The target is the head-tail adaptor protein from Xanthobacter.

Target sequence: MRDVAVRAGALLEKLTIERGEAATGAYRNQVTVWTPRFDIRAELLEDVREEEPTEAGSRITIKASFLIRYVADLKMTDRLIWGGERFNIVGLKVLGRRQAIQIDAKRIGP

Starting minibinder sequence: MRIFIRVEDPPEDMYRLRRFLERKGGFQLADPYLFDMEDLDDYDLGELLEEILDRFDADIYVFPENQ

In silico complex, binder last:
């Protein structure tokens, strides 16, 4: 079994994992209701700001990567809240079989 | 959601894993460790990941088509 180092002292960030479910809004439109599922401690591996072109000019996109202890109930379609901001999951790397997960995430703008 | 899987730490019998992924509807891309698994919902993806982790000695990276 490959050893993956998830050190408790490095898990300084707190992530809230939210899961979306479809619902009918007050105007009979389809909306997503986001419900917190659990909190988890994470190590911040990378925090990158990228300038992306838009029709109006450019905007700053934040991409972040986190290392967590393995959890089975994490879905690609979940989103995470970090520092009060919302991020979509753009990749999951399973490490040491079931020892750890790396979450790659991108901030939902604005 | 269109899902790609990259085999990050492959098993000794990579041919067996390749055949398994292909039986699940995936196809190998130019990178021999990268597979297009086509459209999978959360349930099918979850079942696939569990089976990979249970039956194959591999680490994987799972990501959607865009972003």
């Amino acid at each position: 079994m490959r050893d993956v180092a998830v050190r408790a002292g490095a898990l300084l960030e707190k992530l809230t994992i939210e899961r979306g479910e479809a619902a009918t809004g007050a105007y009979r439109n389809q909306v997503t209701v986001w419900t917190p599922r659990f909190d988890i401690r994470a190590e911040l591996l990378e925090d990158v700001r990228e300038e992306e072109p838009t029709e109006a000019g450019s905007r700053i996109t934040i991409k972040a990567s986190f290392l967590i202890r393995y959890v089975a109930d994490l879905k690609m379609t979940d989103r995470l809240i970090w520092g009060g901001e919302r991020f979509n999951i753009v990749g999951l790397k399973v490490l040491g079989r079931r020892q750890a997960i790396q979450i790659d995430a991108k901030r939902i703008g604005p | 959601m269109r899902i790609f899987i990259r085999v990050e730490d492959p098993p000794e019998d990579m041919y067996r894993l390749r055949r398994f992924l292909e039986r699940k509807g995936g196809f190998q891309l130019a990178d021999p460790y990268l597979f297009d698994m086509e459209d999978l919902d959360d349930y099918d993806l979850g079942e696939l990941l569990e089976e990979i982790l249970d039956r194959f000695d591999a680490d994987i990276y799972v990501f959607p088509e865009n972003q």

Nothing here is measured experimentally; all structures and binding effects are computational predictions.

## Trial 1: Position 54

Mutating the binder from D to A at position 54 is predicted to be deleterious. D54, on helix 2, forms a salt bridge with target R98, whereas alanine only grazes that arginine. Losing the charge pair probably explains the drop, though binder D59 also loses contacts with target V94 and R97. The starting design remains the current lead.

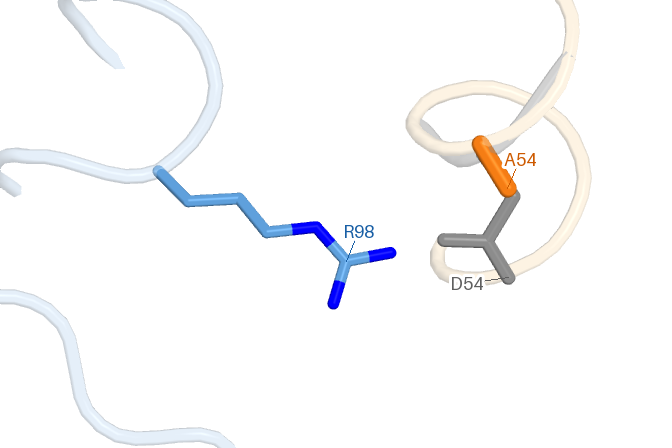
D to A at position 54 beside target R98, with the old side chain gray, the new one orange and target residues blue. Only one of the repeated predictions is pictured each time, with dashes for its possible hydrogen bonds; a bond that most other predictions lack is treated as absent in the text.

## Trial 2: Positions 9 and 58

D to R at position 9, together with A to Y at position 58, scores above the current lead. Position 9, on strand 1, trades a salt bridge with target R97 for packing against target R2, despite their like charges. Loop residue 58 only brushes target V94 and R97 in either form.

Target R97 also changes partners, leaving binder D57 and hydrogen bonding to the backbone of binder L53, D54 and F56. This rearrangement may supply the gain, but neither mutation can be credited alone. Both are carried forward.

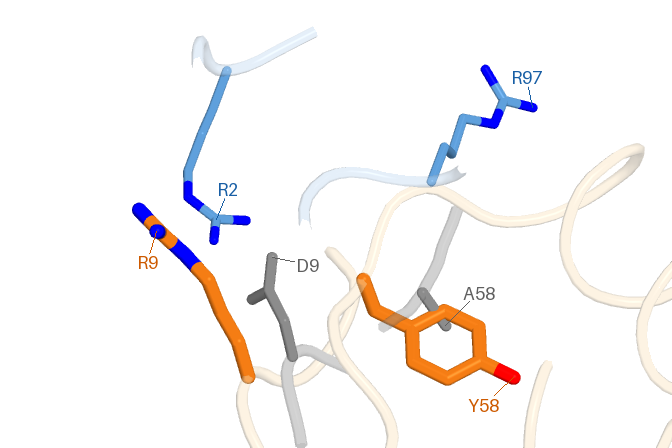
D to R at position 9 and A to Y at position 58, with target R2 and R97.

## Trial 3: Position 59

D to A at position 59 is predicted to be strongly deleterious. In the current lead, this strand 3 aspartate forms a salt bridge with target R2, rests against L95 and hydrogen bonds to the backbone of G96. Alanine's methyl group can make neither polar interaction, which may be why the variant has no reliable binding mode.

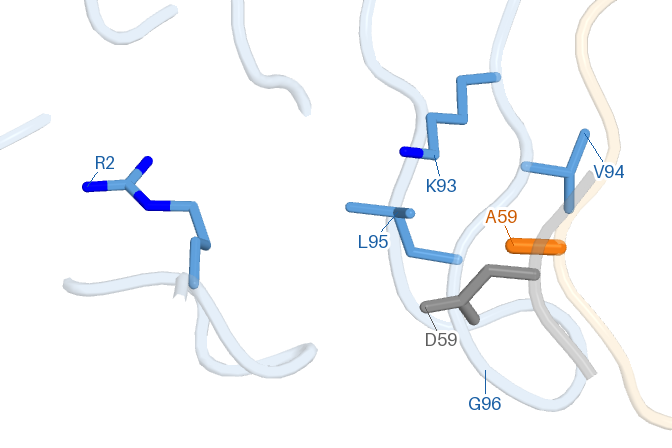
D to A at position 59, with target R2, L95 and G96 among the surrounding residues.

## Trial 4: Position 50

With E to D at position 50, the design scores below the current lead. The shorter acid on helix 2 keeps the salt bridge to target R98 and adds a backbone hydrogen bond to it, so local contacts do not explain the result. The cost may lie elsewhere: binder D54 loses its backbone hydrogen bond to target R97, and binder I60 its packing against target V94.

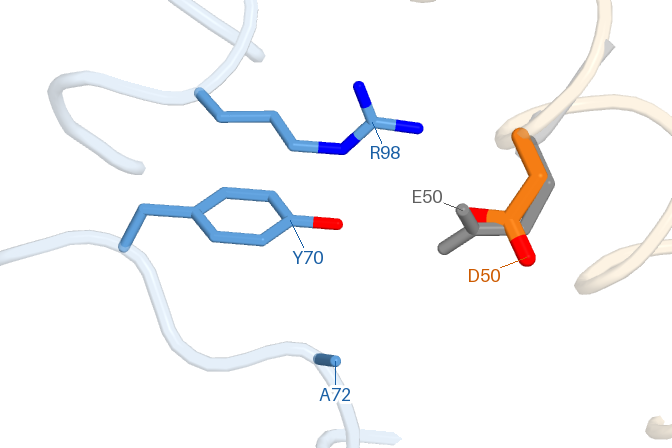
E to D at position 50, near target Y70, A72 and R98.

## Trial 5: Positions 27 and 61

Combining F to R at position 27 with Y to E at position 61 scores far below the current lead. Binder F27 lies in a loop without persistent target contact. Y61, on strand 3, lies across target G91, L92, K93 and D104 and hydrogen bonds to D104. The variant cannot be placed with confidence. Replacing the ring with an acid near D104 is a plausible cause, though losing F27 could also disturb the binder's fold.

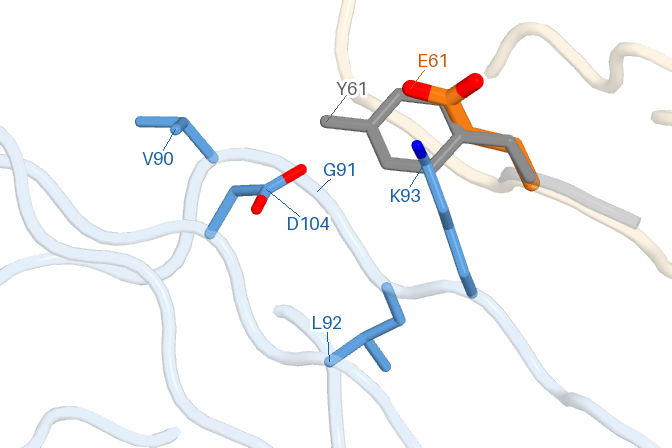
Y to E at position 61, with target V90, G91, L92, K93 and D104.

## Trial 6: Position 61

On its own, Y to T at position 61 is predicted to be highly deleterious. No dependable complex emerges. Threonine keeps a hydroxyl and suits strands, but it is probably too short to cover target G91 through K93 or reach D104 as tyrosine does.

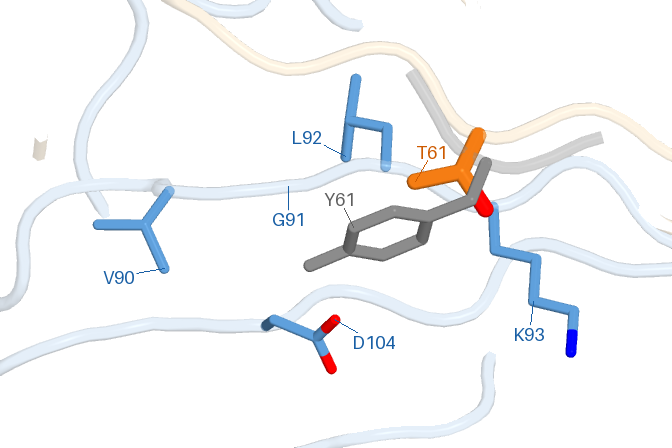
Y to T at position 61, facing target V90 through K93 and D104.

## Trial 7: Positions 50 and 53

The pair E to R at position 50 and L to D at position 53 scores below the current lead. Position 50 gives up its salt bridge with target R98 and instead leans on target A72. Binder D53 now pairs with R98, but lacks the leucine's packing against target Y70 and V94. Backbone hydrogen bonds from binder positions 53, 54 and 56 to target R97 also disappear. The new charge pair apparently cannot offset these losses, although the two mutations' effects cannot be separated.

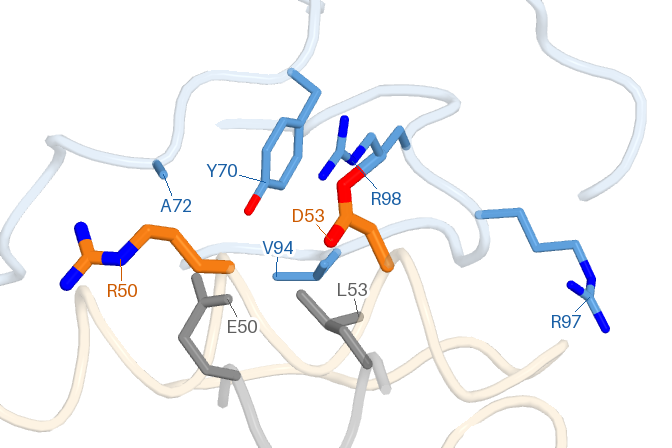
E to R at position 50 and L to D at position 53, with target Y70, A72, V94, R97 and R98.

## Trial 8: Position 61

Y to N at position 61 scores far below the current lead, leaving the binder's placement uncertain. Asparagine can donate hydrogen bonds, but lacks tyrosine's reach toward target D104 and its broad packing face. As with threonine, polarity alone seems insufficient.

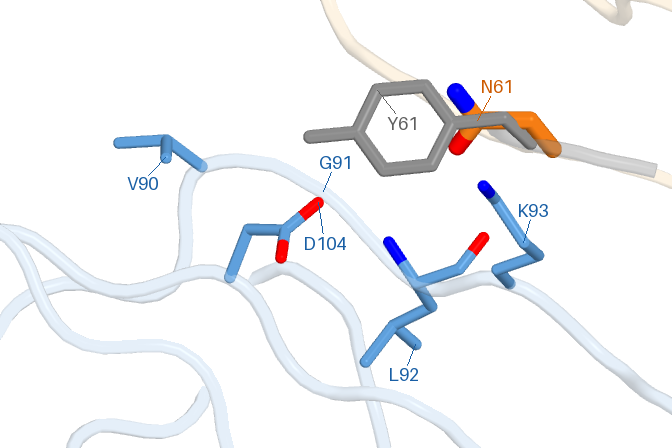
Y to N at position 61, beside target V90 through K93 and D104.

## Trial 9: Position 59

Changing D to R at position 59 is predicted to be severely deleterious. The mutation puts a long, positive side chain where an acid pairs with target R2 and accepts a hydrogen bond from the G96 backbone. No trustworthy binding mode remains. Taken with the alanine variant, this suggests that the carboxylate itself matters.

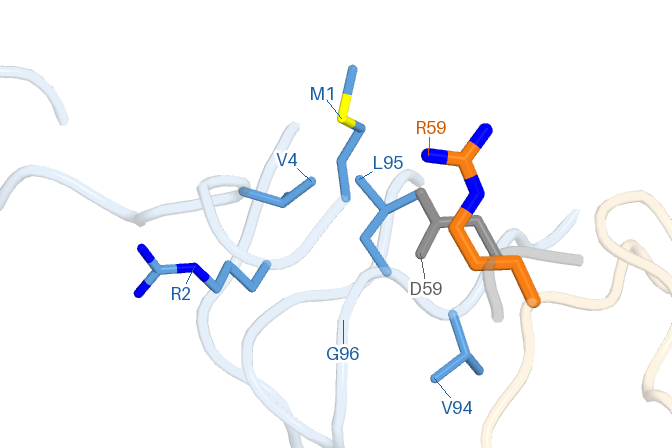
D to R at position 59, with target M1, R2, V4 and V94 through G96.

## Trial 10: Positions 42 and 63

A variant carrying D to N at position 42 and F to V at position 63 scores far below the current lead. D42, on helix 2, sits against target K75 and T77 and hydrogen bonds to T77. F63, on strand 3, only skims target M76, V90 and G91. The new complex is too uncertain to interpret. Removing a negative charge near K75 could matter, as could shrinking a ring that may support the binder's fold.

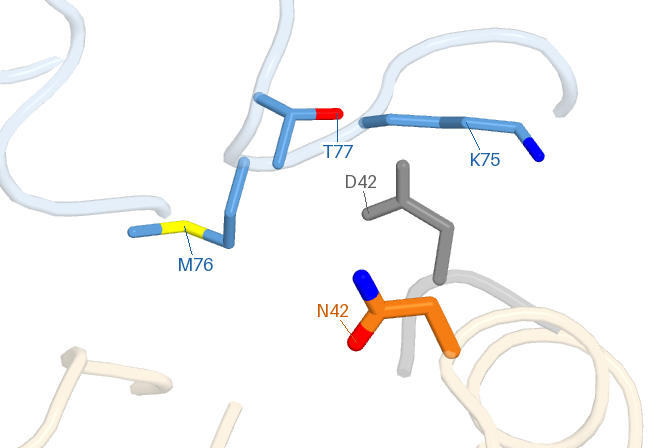
D to N at position 42, with target K75, M76 and T77.

## Trial 11: Position 9

R to V at position 9 is predicted to be strongly deleterious. Arginine lies against target R2, while valine makes no lasting target contact. Binder E8 also comes away from target K93, and binder D54 and F56 lose their backbone hydrogen bonds to target R97. New hydrogen bonds from binder D42 and E50 apparently do not compensate. The long arginine may help organize this part of the interface, and it stays.

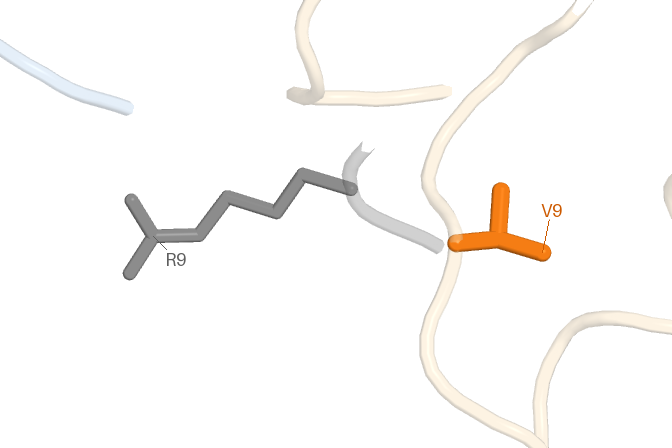
R to V at position 9, with the old binder laid onto the new pose and no target residue close enough to draw.

## Trial 12: Position 38

E to G at position 38 is predicted to be beneficial. Neither residue at this strand 2 position makes sustained contact with the target, so the contacts do not explain the gain. The mutation joins R9 and Y58 in the current lead.

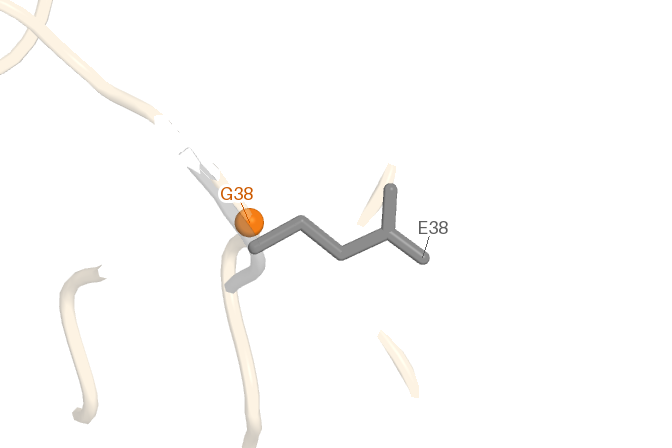
E to G at position 38, with no target residue near enough to show.

## Trial 13: Positions 1 and 58

Together, M to R at position 1 and Y to A at position 58 score above the current lead. On strand 1, binder M1 nestles against target M76 and T77; R1 instead hydrogen bonds to the M76 backbone. Position 58 returns to its starting alanine, still in only glancing contact with target V94 and R97. Binder E50 gains a hydrogen bond to target Y70, while binder I60 loses packing against target V94. The new polar contacts may help, but neither mutation is tested alone. Both are carried forward.

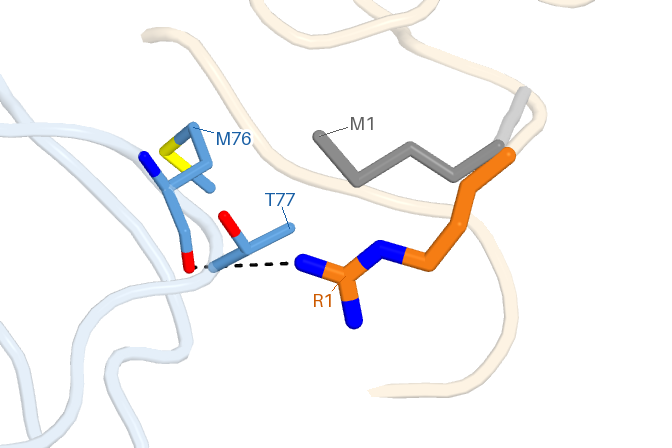
M to R at binder position 1, beside target M76 and T77.

## Trial 14: Position 8

With E to G at position 8, the design scores far below the current lead. E8, on strand 1, rests against target K93, and the glycine variant finds no convincing placement. Glycine removes that side chain and tends to destabilize strands, so either effect could contribute.

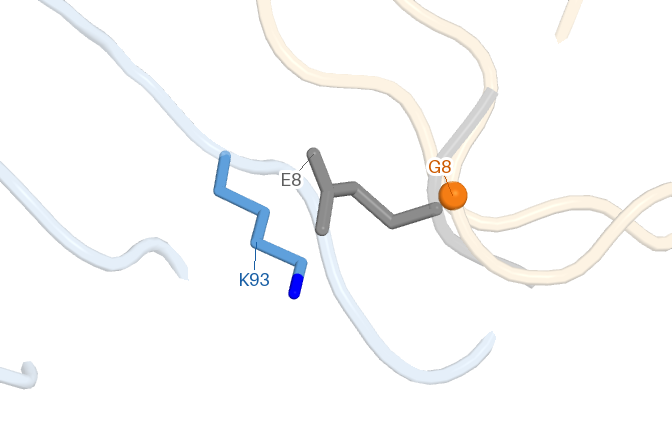
E to G at position 8, next to target K93.

## Trial 15: Position 54

D to W at position 54 is predicted to be highly deleterious. Aspartate provides a salt bridge to target R98 and a backbone hydrogen bond to R97, whereas tryptophan merely grazes R98. Binder R1, E50 and L53 also lose hydrogen bonds, although binder A58 gains one between its backbone and that of target G96. As with alanine, the missing charge is a likely cause, and the bulky ring may add further disruption.

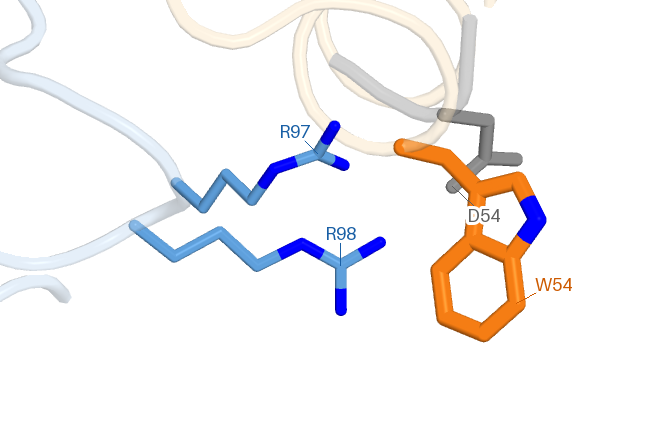
D to W at position 54, with target R97 and R98.

## Trial 16: Positions 60 and 61

Pairing I to E at position 60 with Y to Q at position 61 scores far below the current lead. On strand 3, I60 makes a backbone-to-backbone hydrogen bond with target V94, and Y61 covers target G91 through K93 and D104. The variant has no well-defined binding mode. Loss of the ring fits the other position 61 results, but a charge at position 60 may also contribute.

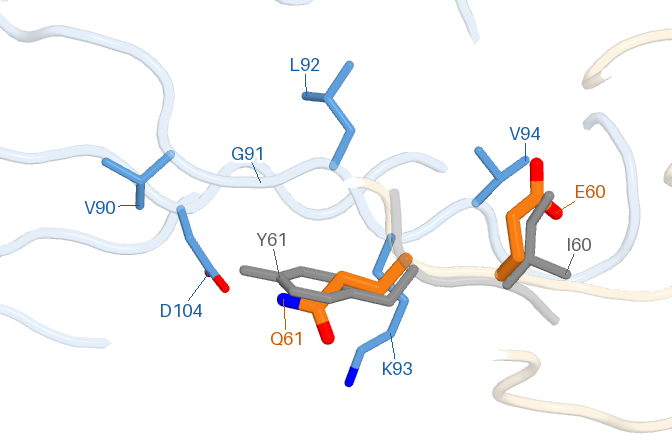
I to E at position 60 and Y to Q at position 61, laid onto the earlier design's pose, with target V90 through V94 and D104.

## What this target wants

The best design comes from trial 13. It scores far above the start and has a confidently predicted interface. Its net mutations are M to R at position 1, D to R at position 9 and E to G at position 38.

Final sequence: RRIFIRVERPPEDMYRLRRFLERKGGFQLADPYLFDMGDLDDYDLGELLEEILDRFDADIYVFPENQ

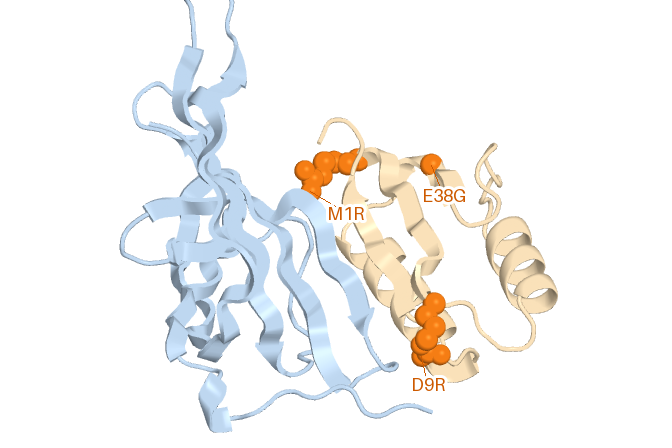
The whole final complex, with the target pale blue, the binder pale orange and side chains that differ from the start as orange spheres.

The predictions favor a binder whose strand 3 pairs with a target strand, joining the backbones of binder I60 and V62 to target V94 and L92. Along this strand, they favor tyrosine at position 61, for its packing face and hydrogen bond to target D104, and aspartate at position 59, facing target R2 and the G96 backbone.

On helix 2, the preferred residues are glutamate at 50 and aspartate at 54 to pair with target R98, and a hydrophobic leucine at 53 against target Y70 and V94. Target K75 through T77 form another patch, met by binder R1, D42, L45, V62 and P64, though their individual contributions are untested. On strand 1, the long side chains of E8 and R9 are favored against target K93 and R2. Glycine is preferred over glutamate at binder position 38 for no evident contact reason.

The predictions argue against smaller polar or acidic residues at binder position 61, removing the acids at 54 or 59, shortening the acid at 50, and trimming the side chains at 8 or 9.